# Designing a minibinder for a bacterial TfoX/Sxy family protein

This site asks a binder to handle two kinds of chemistry. Methionines and aromatic rings, spread over strands and loops, sit close to lysine and arginine side chains. Nonpolar groups generally benefit from burial, whereas charges and backbone amides need a new partner when they lose their water.

The target is a bacterial TfoX/Sxy family protein: MPPDPTLVIRLREACLPHGAVEKSMFGGLAFMVRGHMACGILGRDLMARVGPPAAAAALGRPGVRPMDFTGRPLAGYLYVGPAGTRTDRMLADWVRACVSFVGSLPPRTTGSPRRRAPGKKSGTAGVKAAKSGSRRSPRG

The starting binder has 67 residues and three helices: SALYRALYRLMGKYADKGKFGKEFRREFYRIARQHGAASRARRMYRSAREMASYLFPDVEIEDDDDD

Here is the predicted structure of the unmutated complex.
């Protein structure tokens, strides 16, 4: 089931002003912004990453369903069917929400670290002395 | 399609386990074969790993080894 060709053209146009990078994805198409997947297409549906508060708030809107391909909703993601993308304005609004959300995340470079734990990079300067602020007393 | 739904569900299962490794690969190929997609399975698997890296950036993806 290929992505709907009309939605592909429309989504490309809506994403262009945001500097999105188009990638083939498994069974569809994805648009990456600052190294994060912002949105995409699966069949006739828009896949929209809007973040958990916005996703919860949108569930009553036309065509909106939780993105639950794992058997339970993936937080912050929605499927938006054709009823929710009927007009170019509706589609552009979804794209803007997606780009806004991923823009609030730390940028990812190629091959971002897999570790979730912020702070500790390899070779932390203070591995042994990380907590010894008194050693650097300004008064000396 | 039923094939892609089954394979996305599989992706979610291994995301919850915290690793896309050899078990994920073997089950992926089995499902693809069951749905008549054996000839496309390798290309589909590479695409699925790339998609998993986008959806689940914190989940380890192990290099695949052909046995």
């Amino acid at each position: 089931m290929p992505p709907d060709p009309t939605l592909v053209i429309r989504l490309r146009e809506a994403c262009l002003p945001h500097g999105a990078v188009e990638k083939s994805m498994f069974g569809g198409l994805a648009f990456m912004v600052r190294g994060h997947m912002a949105c995409g297409i699966l069949g006739r549906d828009l896949m929209a990453r809007v973040g958990p508060p916005a996703a919860a708030a949108a569930l009553g809107r036309p065509g909106v369903r939780p993105m639950d391909f794992t058997g339970r909703p993936l937080a912050g993601y929605l499927y938006v069917g054709p009823a929710g993308t009927r007009t170019d304005r509706m589609l552009a609004d979804w794209v803007r929400a997606c780009v806004s959300f991923v823009g609030s995340l730390p940028p990812r470079t190629t091959g971002s670290p897999r570790r979730r734990a912020p702070g500790k990079k390899s070779g932390t300067a203070g591995v042994k002395a990380a907590k010894s602020g008194s050693r650097r007393s300004p008064r000396g | 399609s039923a094939l892609y739904r089954a394979l996305y569900r599989l992706m979610g299962k291994y995301a919850d386990k915290g690793k896309f490794g050899k078990e994920f690969r073997r089950e992926f190929y089995r499902i693809a074969r069951q749905h008549g997609a054996a000839s496309r399975a390798r290309r589909m698997y590479r695409s699925a790993r790339e998609m998993a890296s986008y959806l689940f950036p914190d989940v380890e993806i192990e290099d695949d080894d052909d046995d």

All structures and binding effects here are predictions, and nothing has been measured. Each mutant is compared with the baseline, meaning the best design so far. Mutations are always in the binder, and target residues are marked as such.

## Glutamine in place of Glu50, glutamate in place of Pro57

This mutant is a better predicted binder and becomes the baseline. Pro57, in the loop after helix 3, only grazes target Arg108. Glu57 forms salt bridges with target Arg49 and Arg108 and a hydrogen bond to target His36, while Gln50 on helix 3 makes little contact. Placing an acid in this basic patch is a plausible explanation, but the mutations arrive together and the binder also shifts.

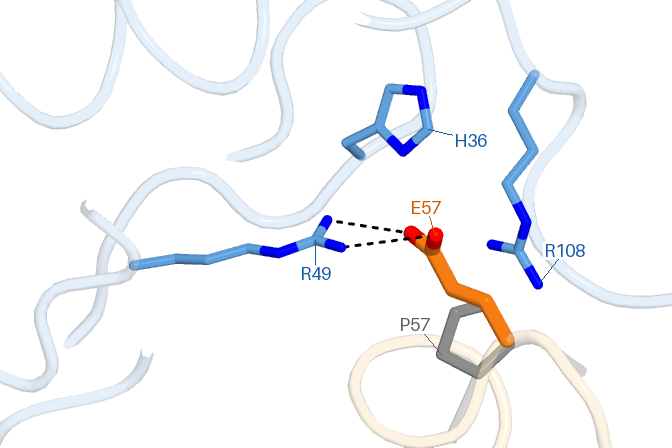
Glutamate (orange) in place of Pro57 (gray), with target His36, Arg49 and Arg108 (blue). Here and below, any dashes link polar atoms that lie close in one sampled model; the description keeps to bonds found in a majority of the models.

## Leucine in place of Ser47

Predicted affinity is higher, and this helix 3 mutation is carried forward. Serine contacts target Phe26 and hydrogen-bonds to its backbone. Leucine bonds to that backbone through its own main chain and lies across target Ser24, Met25 and Phe26, so it probably buries more nonpolar surface. In the adjusted pose, binder Gln50 gains a hydrogen bond to the backbone of target Ser24, although binder Phe28 leaves target Phe26.

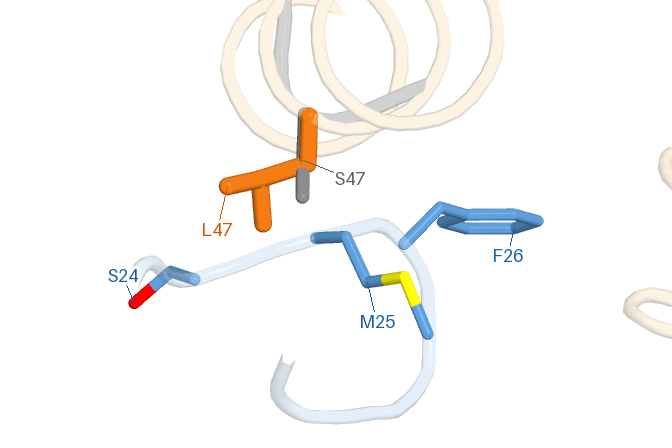
Leucine in place of Ser47, with target Ser24, Met25 and Phe26.

## Phenylalanine in place of both Tyr8 and Ala48

The pair ranks far worse and is discarded. In the baseline, Tyr8 on helix 1 hydrogen-bonds to the backbone of target Phe26 and touches target Leu42 and Phe69. Ala48 on helix 3 sits against target Phe26. The mutant cannot be placed reliably, so the missing hydroxyl and crowding at position 48 are only candidate causes.

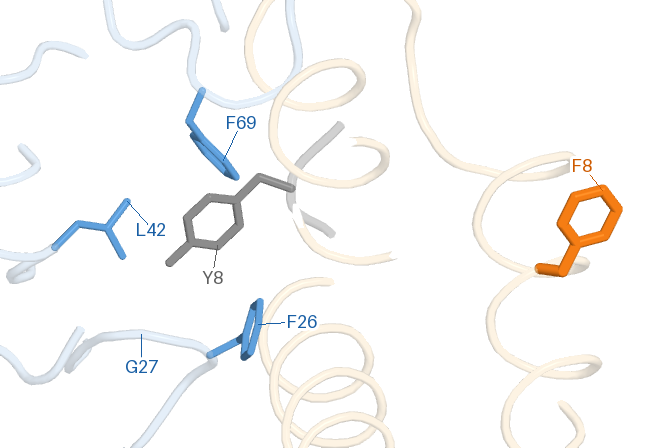
Phenylalanine in place of Tyr8, with target Phe26, Gly27, Leu42 and Phe69.

## Isoleucine in place of Met51

The result is a far poorer predicted binder, so methionine stays. Met51 reaches from helix 3 to target Met25, Phe26, Leu42 and Phe69, whereas the mutant yields no trustworthy complex. Isoleucine is also hydrophobic, but it is shorter and branches next to the backbone, which may keep it from fitting among these residues.

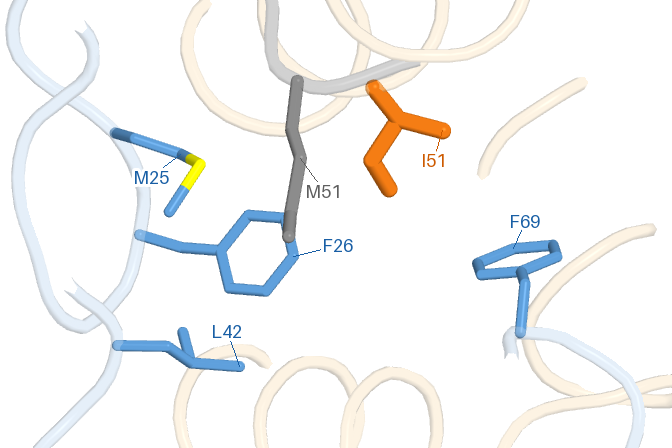
Isoleucine in place of Met51, with target Met25, Phe26, Leu42 and Phe69.

## Tryptophan in place of Tyr8, lysine of Arg49, glycine of Glu57, methionine of Glu60

Predicted affinity is far lower, and the baseline stands. Glycine cannot make Glu57's salt bridges, and tryptophan lacks Tyr8's hydroxyl. Binder Arg49 and Glu60 have only peripheral contacts, with target Pro113 and Ser132 respectively. No dependable pose emerges, and the four effects cannot be separated.

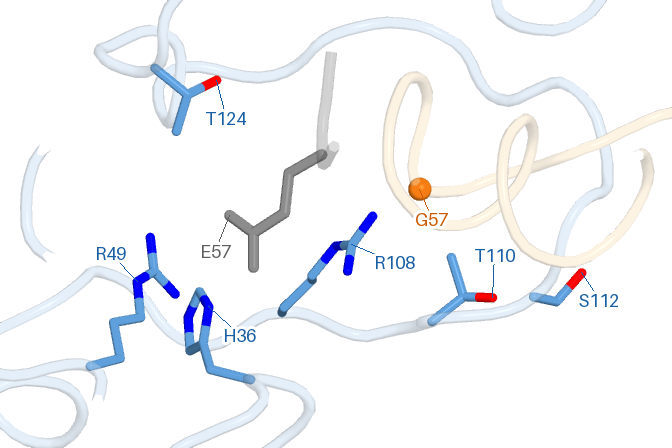
Glycine in place of Glu57, with target residues including His36, Arg49 and Arg108.

## Glutamate in place of Asp16, threonine in place of Val59

This mutant ranks about the same and is not kept. On helix 1, the longer Glu16 turns a glancing contact with target Arg72 into a salt bridge. In the tail, Thr59 loses valine's faint contact with target Ser132. The bridge brings no evident net gain, perhaps because water competes for these charges.

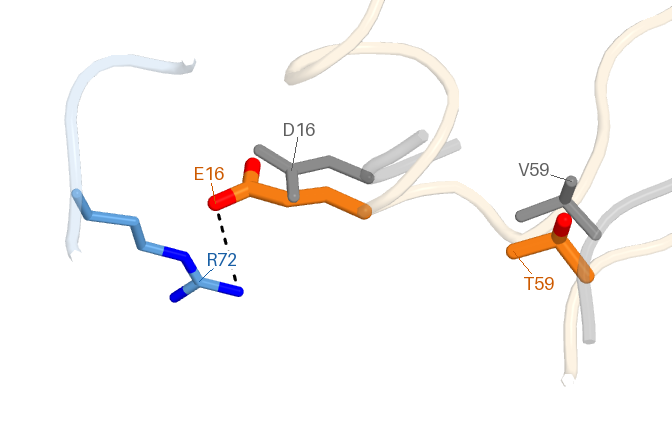
Glutamate in place of Asp16 and threonine in place of Val59, with target Arg72.

## Arginine in place of Tyr4, tyrosine of Arg9 and His35, glutamate of Arg43

Together these give a better predicted binder, and all four join the baseline. On helix 1, Arg4 keeps tyrosine's contact with target Phe26 and trades target Gly27 for Met1, while Tyr9 just brushes target Thr70. Positions 35 (helix 2) and 43 (helix 3) have no lasting target contact before or after. The pose moves, but the contacts do not explain the gain.

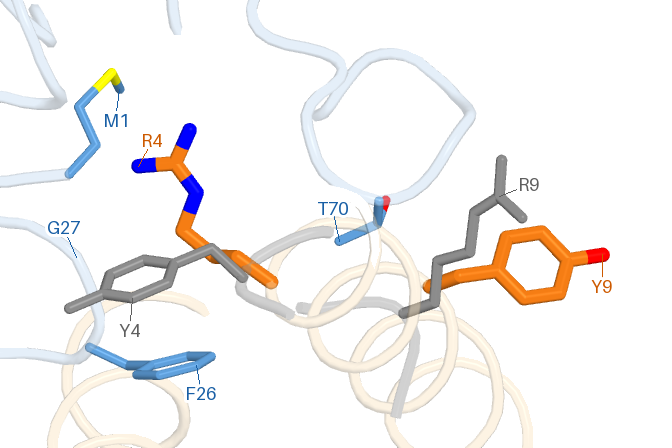
Arginine in place of Tyr4 and tyrosine in place of Arg9, with target Met1, Phe26, Gly27 and Thr70.

## Arginine in place of Glu60

Predicted affinity is essentially unchanged, so Glu60 remains. Neither side chain engages the target steadily from this tail position, which probably explains why reversing the charge is tolerated. Binder Tyr9 settles against target Thr70 and Gly71 without apparent benefit.

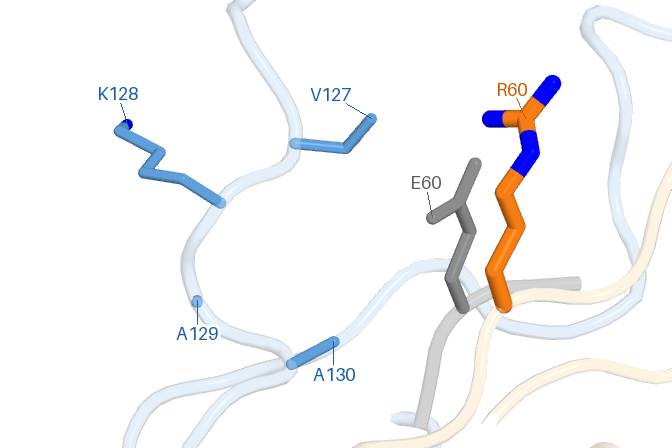
Arginine in place of Glu60, with target Val127, Lys128, Ala129 and Ala130.

## Threonine in place of Tyr54

This helix 3 mutant ranks worse and is dropped. Tyrosine spans target Lys23, Met25, Ala30, Met32 and Met37, of which threonine reaches only Met32 and Met37. Neighboring binder residues pick up contacts as the pose adjusts, but these apparently cannot replace a broad ring covering the target's strands.

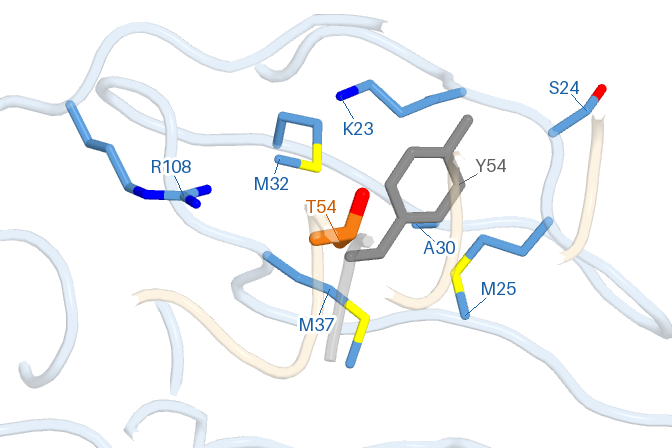
Threonine in place of Tyr54, with target residues including Lys23, Met25, Ala30, Met32 and Met37.

## Glutamate in place of Asp16, methionine in place of Phe56

Predicted affinity is lower, and neither mutation is kept. Either acid at 16 now pairs with target Arg72, and either loop residue at 56 touches target Leu74. The losses lie elsewhere: binder Leu7 and Met44 leave target Phe26, and Tyr8 loses its hydrogen bond. Since Glu16 appears earlier in a neutral mutant, Met56 is the likelier cause, though it is not tested alone.

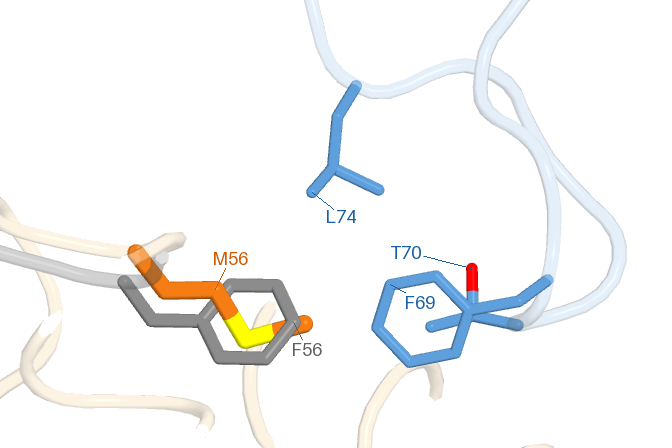
Methionine in place of Phe56, with target Phe69, Thr70 and Leu74.

## Methionine in place of Tyr8, serine of Leu47, phenylalanine of Met51, proline of Glu57

This combination is a far poorer predicted binder and is set aside. Met8 retains nonpolar contacts but lacks the hydrogen bond to target Phe26. Ser47 gives up target Ser24 and Met25, Phe51 exchanges target Leu42 and Phe69 for Met37 and Met47, and Pro57 forfeits the salt bridges. Several losses may be adding up.

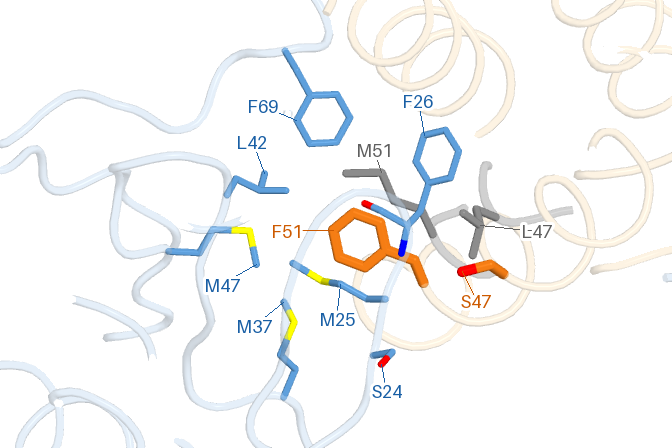
Phenylalanine in place of Met51 and serine in place of Leu47, with target residues including Met25, Phe26, Leu42 and Phe69.

## Glutamine in place of Arg42

The ranking hardly moves, and the baseline is retained. Arg42 on helix 3 rests against target Arg139, near the end of that chain, while glutamine finds no steady partner. That contact therefore seems dispensable.

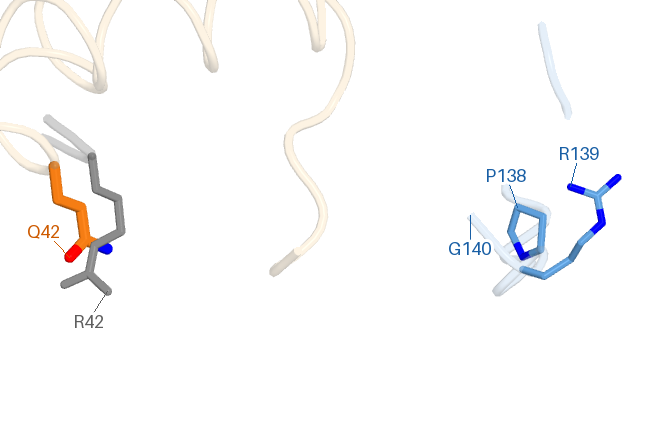
Glutamine in place of Arg42, with target Pro138, Arg139 and Gly140.

## Phenylalanine in place of Arg4, serine of Leu47, lysine of Arg49, proline of Glu60

The mutant ranks worse and goes no further. Phe4 touches target Phe26 and Gly27 but loses target Met1, and binder positions 49 and 60 stay out of steady contact. Ser47 again uncovers target Ser24 and Met25, and binder Gln50 loses its hydrogen bond. This fits leucine's earlier advantage, although the other mutations may contribute.

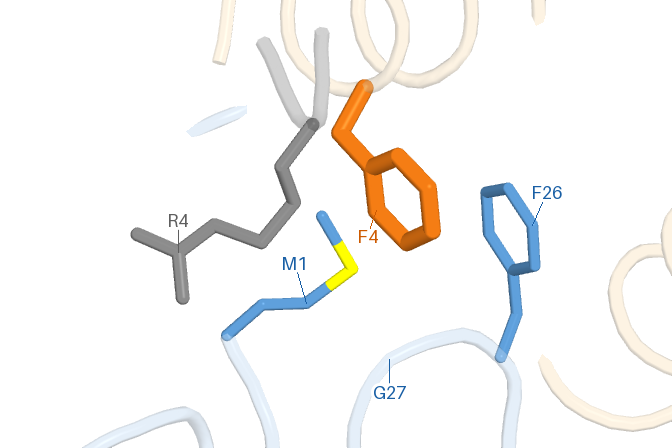
Phenylalanine in place of Arg4, with target Met1, Phe26 and Gly27.

## Tyrosine in place of Arg42, leucine in place of Asp67

Predicted affinity stays about level, and the pair is not adopted. Like glutamine, Tyr42 lets go of target Arg139 at no apparent cost. The binder's last residue has no persistent target contact as either aspartate or leucine.

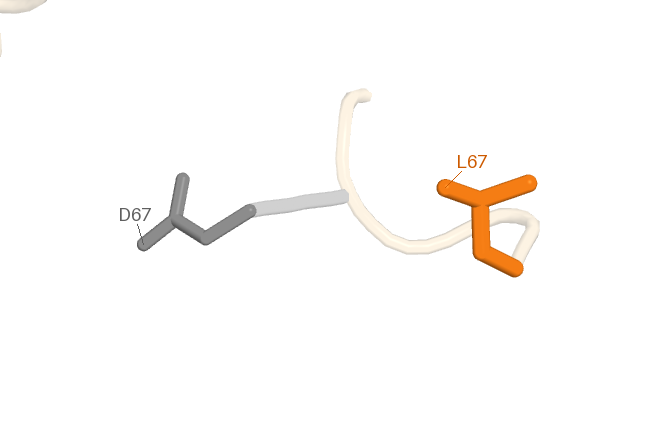
Leucine in place of Asp67, with no target residue near enough to show.

## Glutamate in place of Leu47

This mutation makes a poorer predicted binder, so leucine stays. Glu47 preserves the main-chain hydrogen bond and still touches target Met25 and Phe26. However, it loses target Ser24, and binder Met51 slips off target Leu42. With both serine and glutamate ranking below leucine, the position appears to prefer a nonpolar side chain.

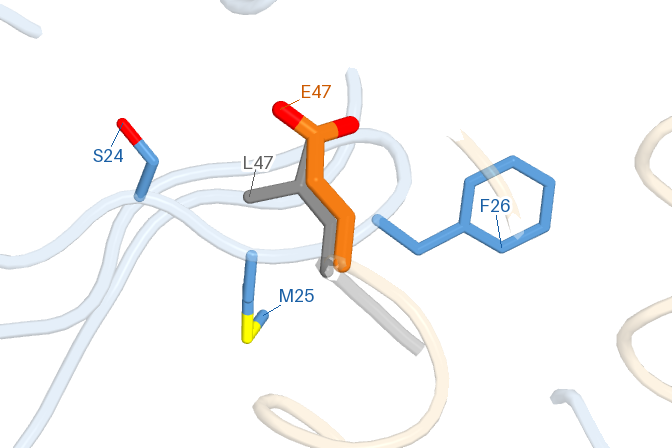
Glutamate in place of Leu47, with target Ser24, Met25 and Phe26.

## Tryptophan in place of Tyr8, methionine of Ala48, tyrosine of Leu55, glutamate of Asp58

This set ranks far worse and is rejected. The binder docks differently, with Trp8 hydrogen-bonding to the backbone of target Met25 instead of Phe26. Position 55 moves from target Met37, Met67, Phe69 and Tyr77 to target Lys23, Ser24 and Met25. Met48 still meets target Phe26, and loop position 58 remains marginal. The added bulk may prevent the original fit, and tryptophan's extensive new contacts do not compensate.

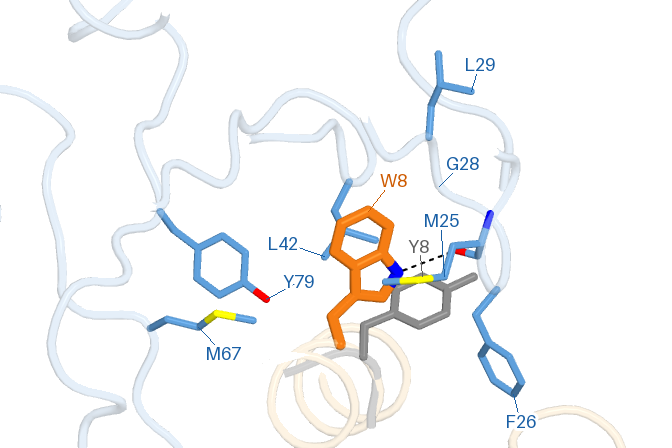
Tryptophan in place of Tyr8, with target residues including Met25, Phe26, Gly28, Leu29 and Leu42.

## Phenylalanine in place of Met11, leucine of Glu43, tryptophan of Tyr54 and Leu55

Predicted affinity is far lower, leaving the baseline as it is. Met11 on helix 1 and Glu43 have no stable target contacts to lose, but Tyr54 and Leu55 lie against a methionine-rich surface. Adjacent tryptophans might overfill that space, though there is no reliable model of the complex to confirm it.

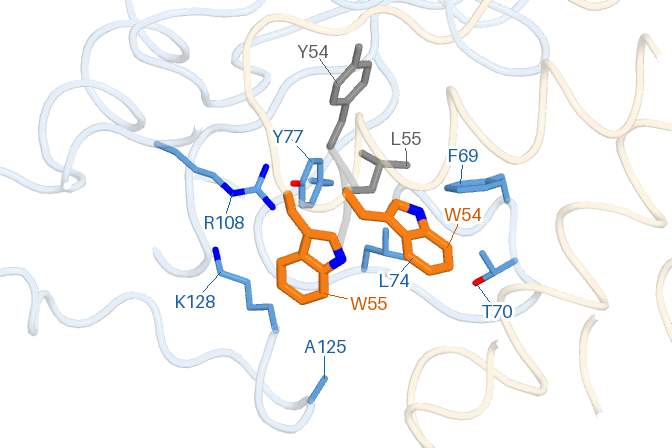
Tryptophan in place of Tyr54 and Leu55, with target residues including Phe69, Leu74, Tyr77 and Arg108.

## Tyrosine in place of Leu55

On its own, this helix 3 mutation ranks far worse and is not kept. Tyrosine touches the same target residues as leucine: Met37, Met67, Phe69 and Tyr77. Yet the binder shifts, Leu47 and Gln50 lose their hydrogen bonds to the target backbone, and Met51 loses target Leu42. Accommodating the larger ring probably pushes the helix out of position.

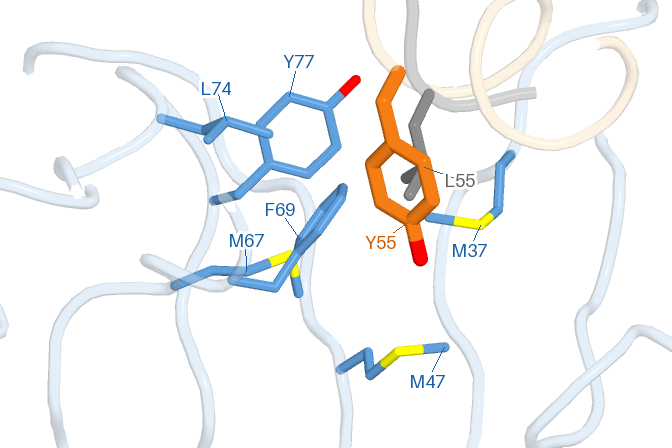
Tyrosine in place of Leu55, with target residues including Met37, Met67, Phe69 and Tyr77.

## What this target wants from a binder

The best design ranks far better than the start and carries Arg4, Tyr9, Tyr35, Glu43, Leu47, Gln50 and Glu57.

Its sequence is: SALRRALYYLMGKYADKGKFGKEFRREFYRIARQYGAASRAREMYRLARQMASYLFEDVEIEDDDDD

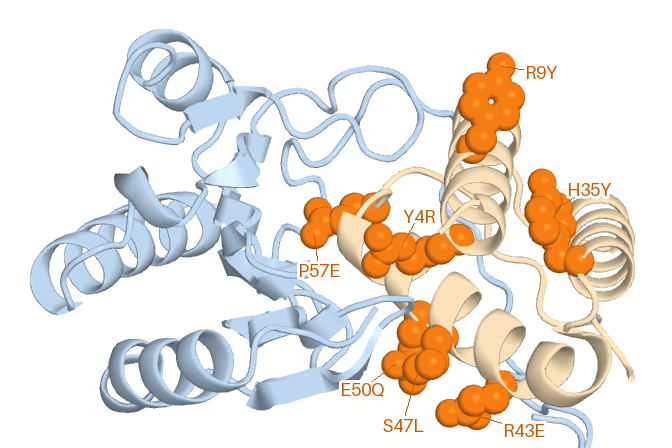
The final complex, with the target pale blue, the binder pale orange and the mutated side chains as orange spheres.

The predictions favor enclosing target Phe26 with binder positions 4, 7, 8, 44, 47, 48 and 51, while hydrogen-bonding to the target backbone at Ser24 and Phe26. Single mutations support nonpolar leucine at binder position 47, flexible methionine at 51, a broad tyrosine ring at 54 and compact leucine at 55.

Combined mutations give less direct support for tyrosine at 8, small alanine at 48, phenylalanine at 56, and glutamate at 57 facing target His36, Arg49 and Arg108. Binder positions 42, 60 and 67 look tolerant of change.

The models argue against a polar side chain at 47, isoleucine at 51, a small residue at 54 and a large ring at 55. They also suggest checking the whole interface after every mutation, because a new side chain can keep its own contacts while hydrogen bonds disappear further along the helix.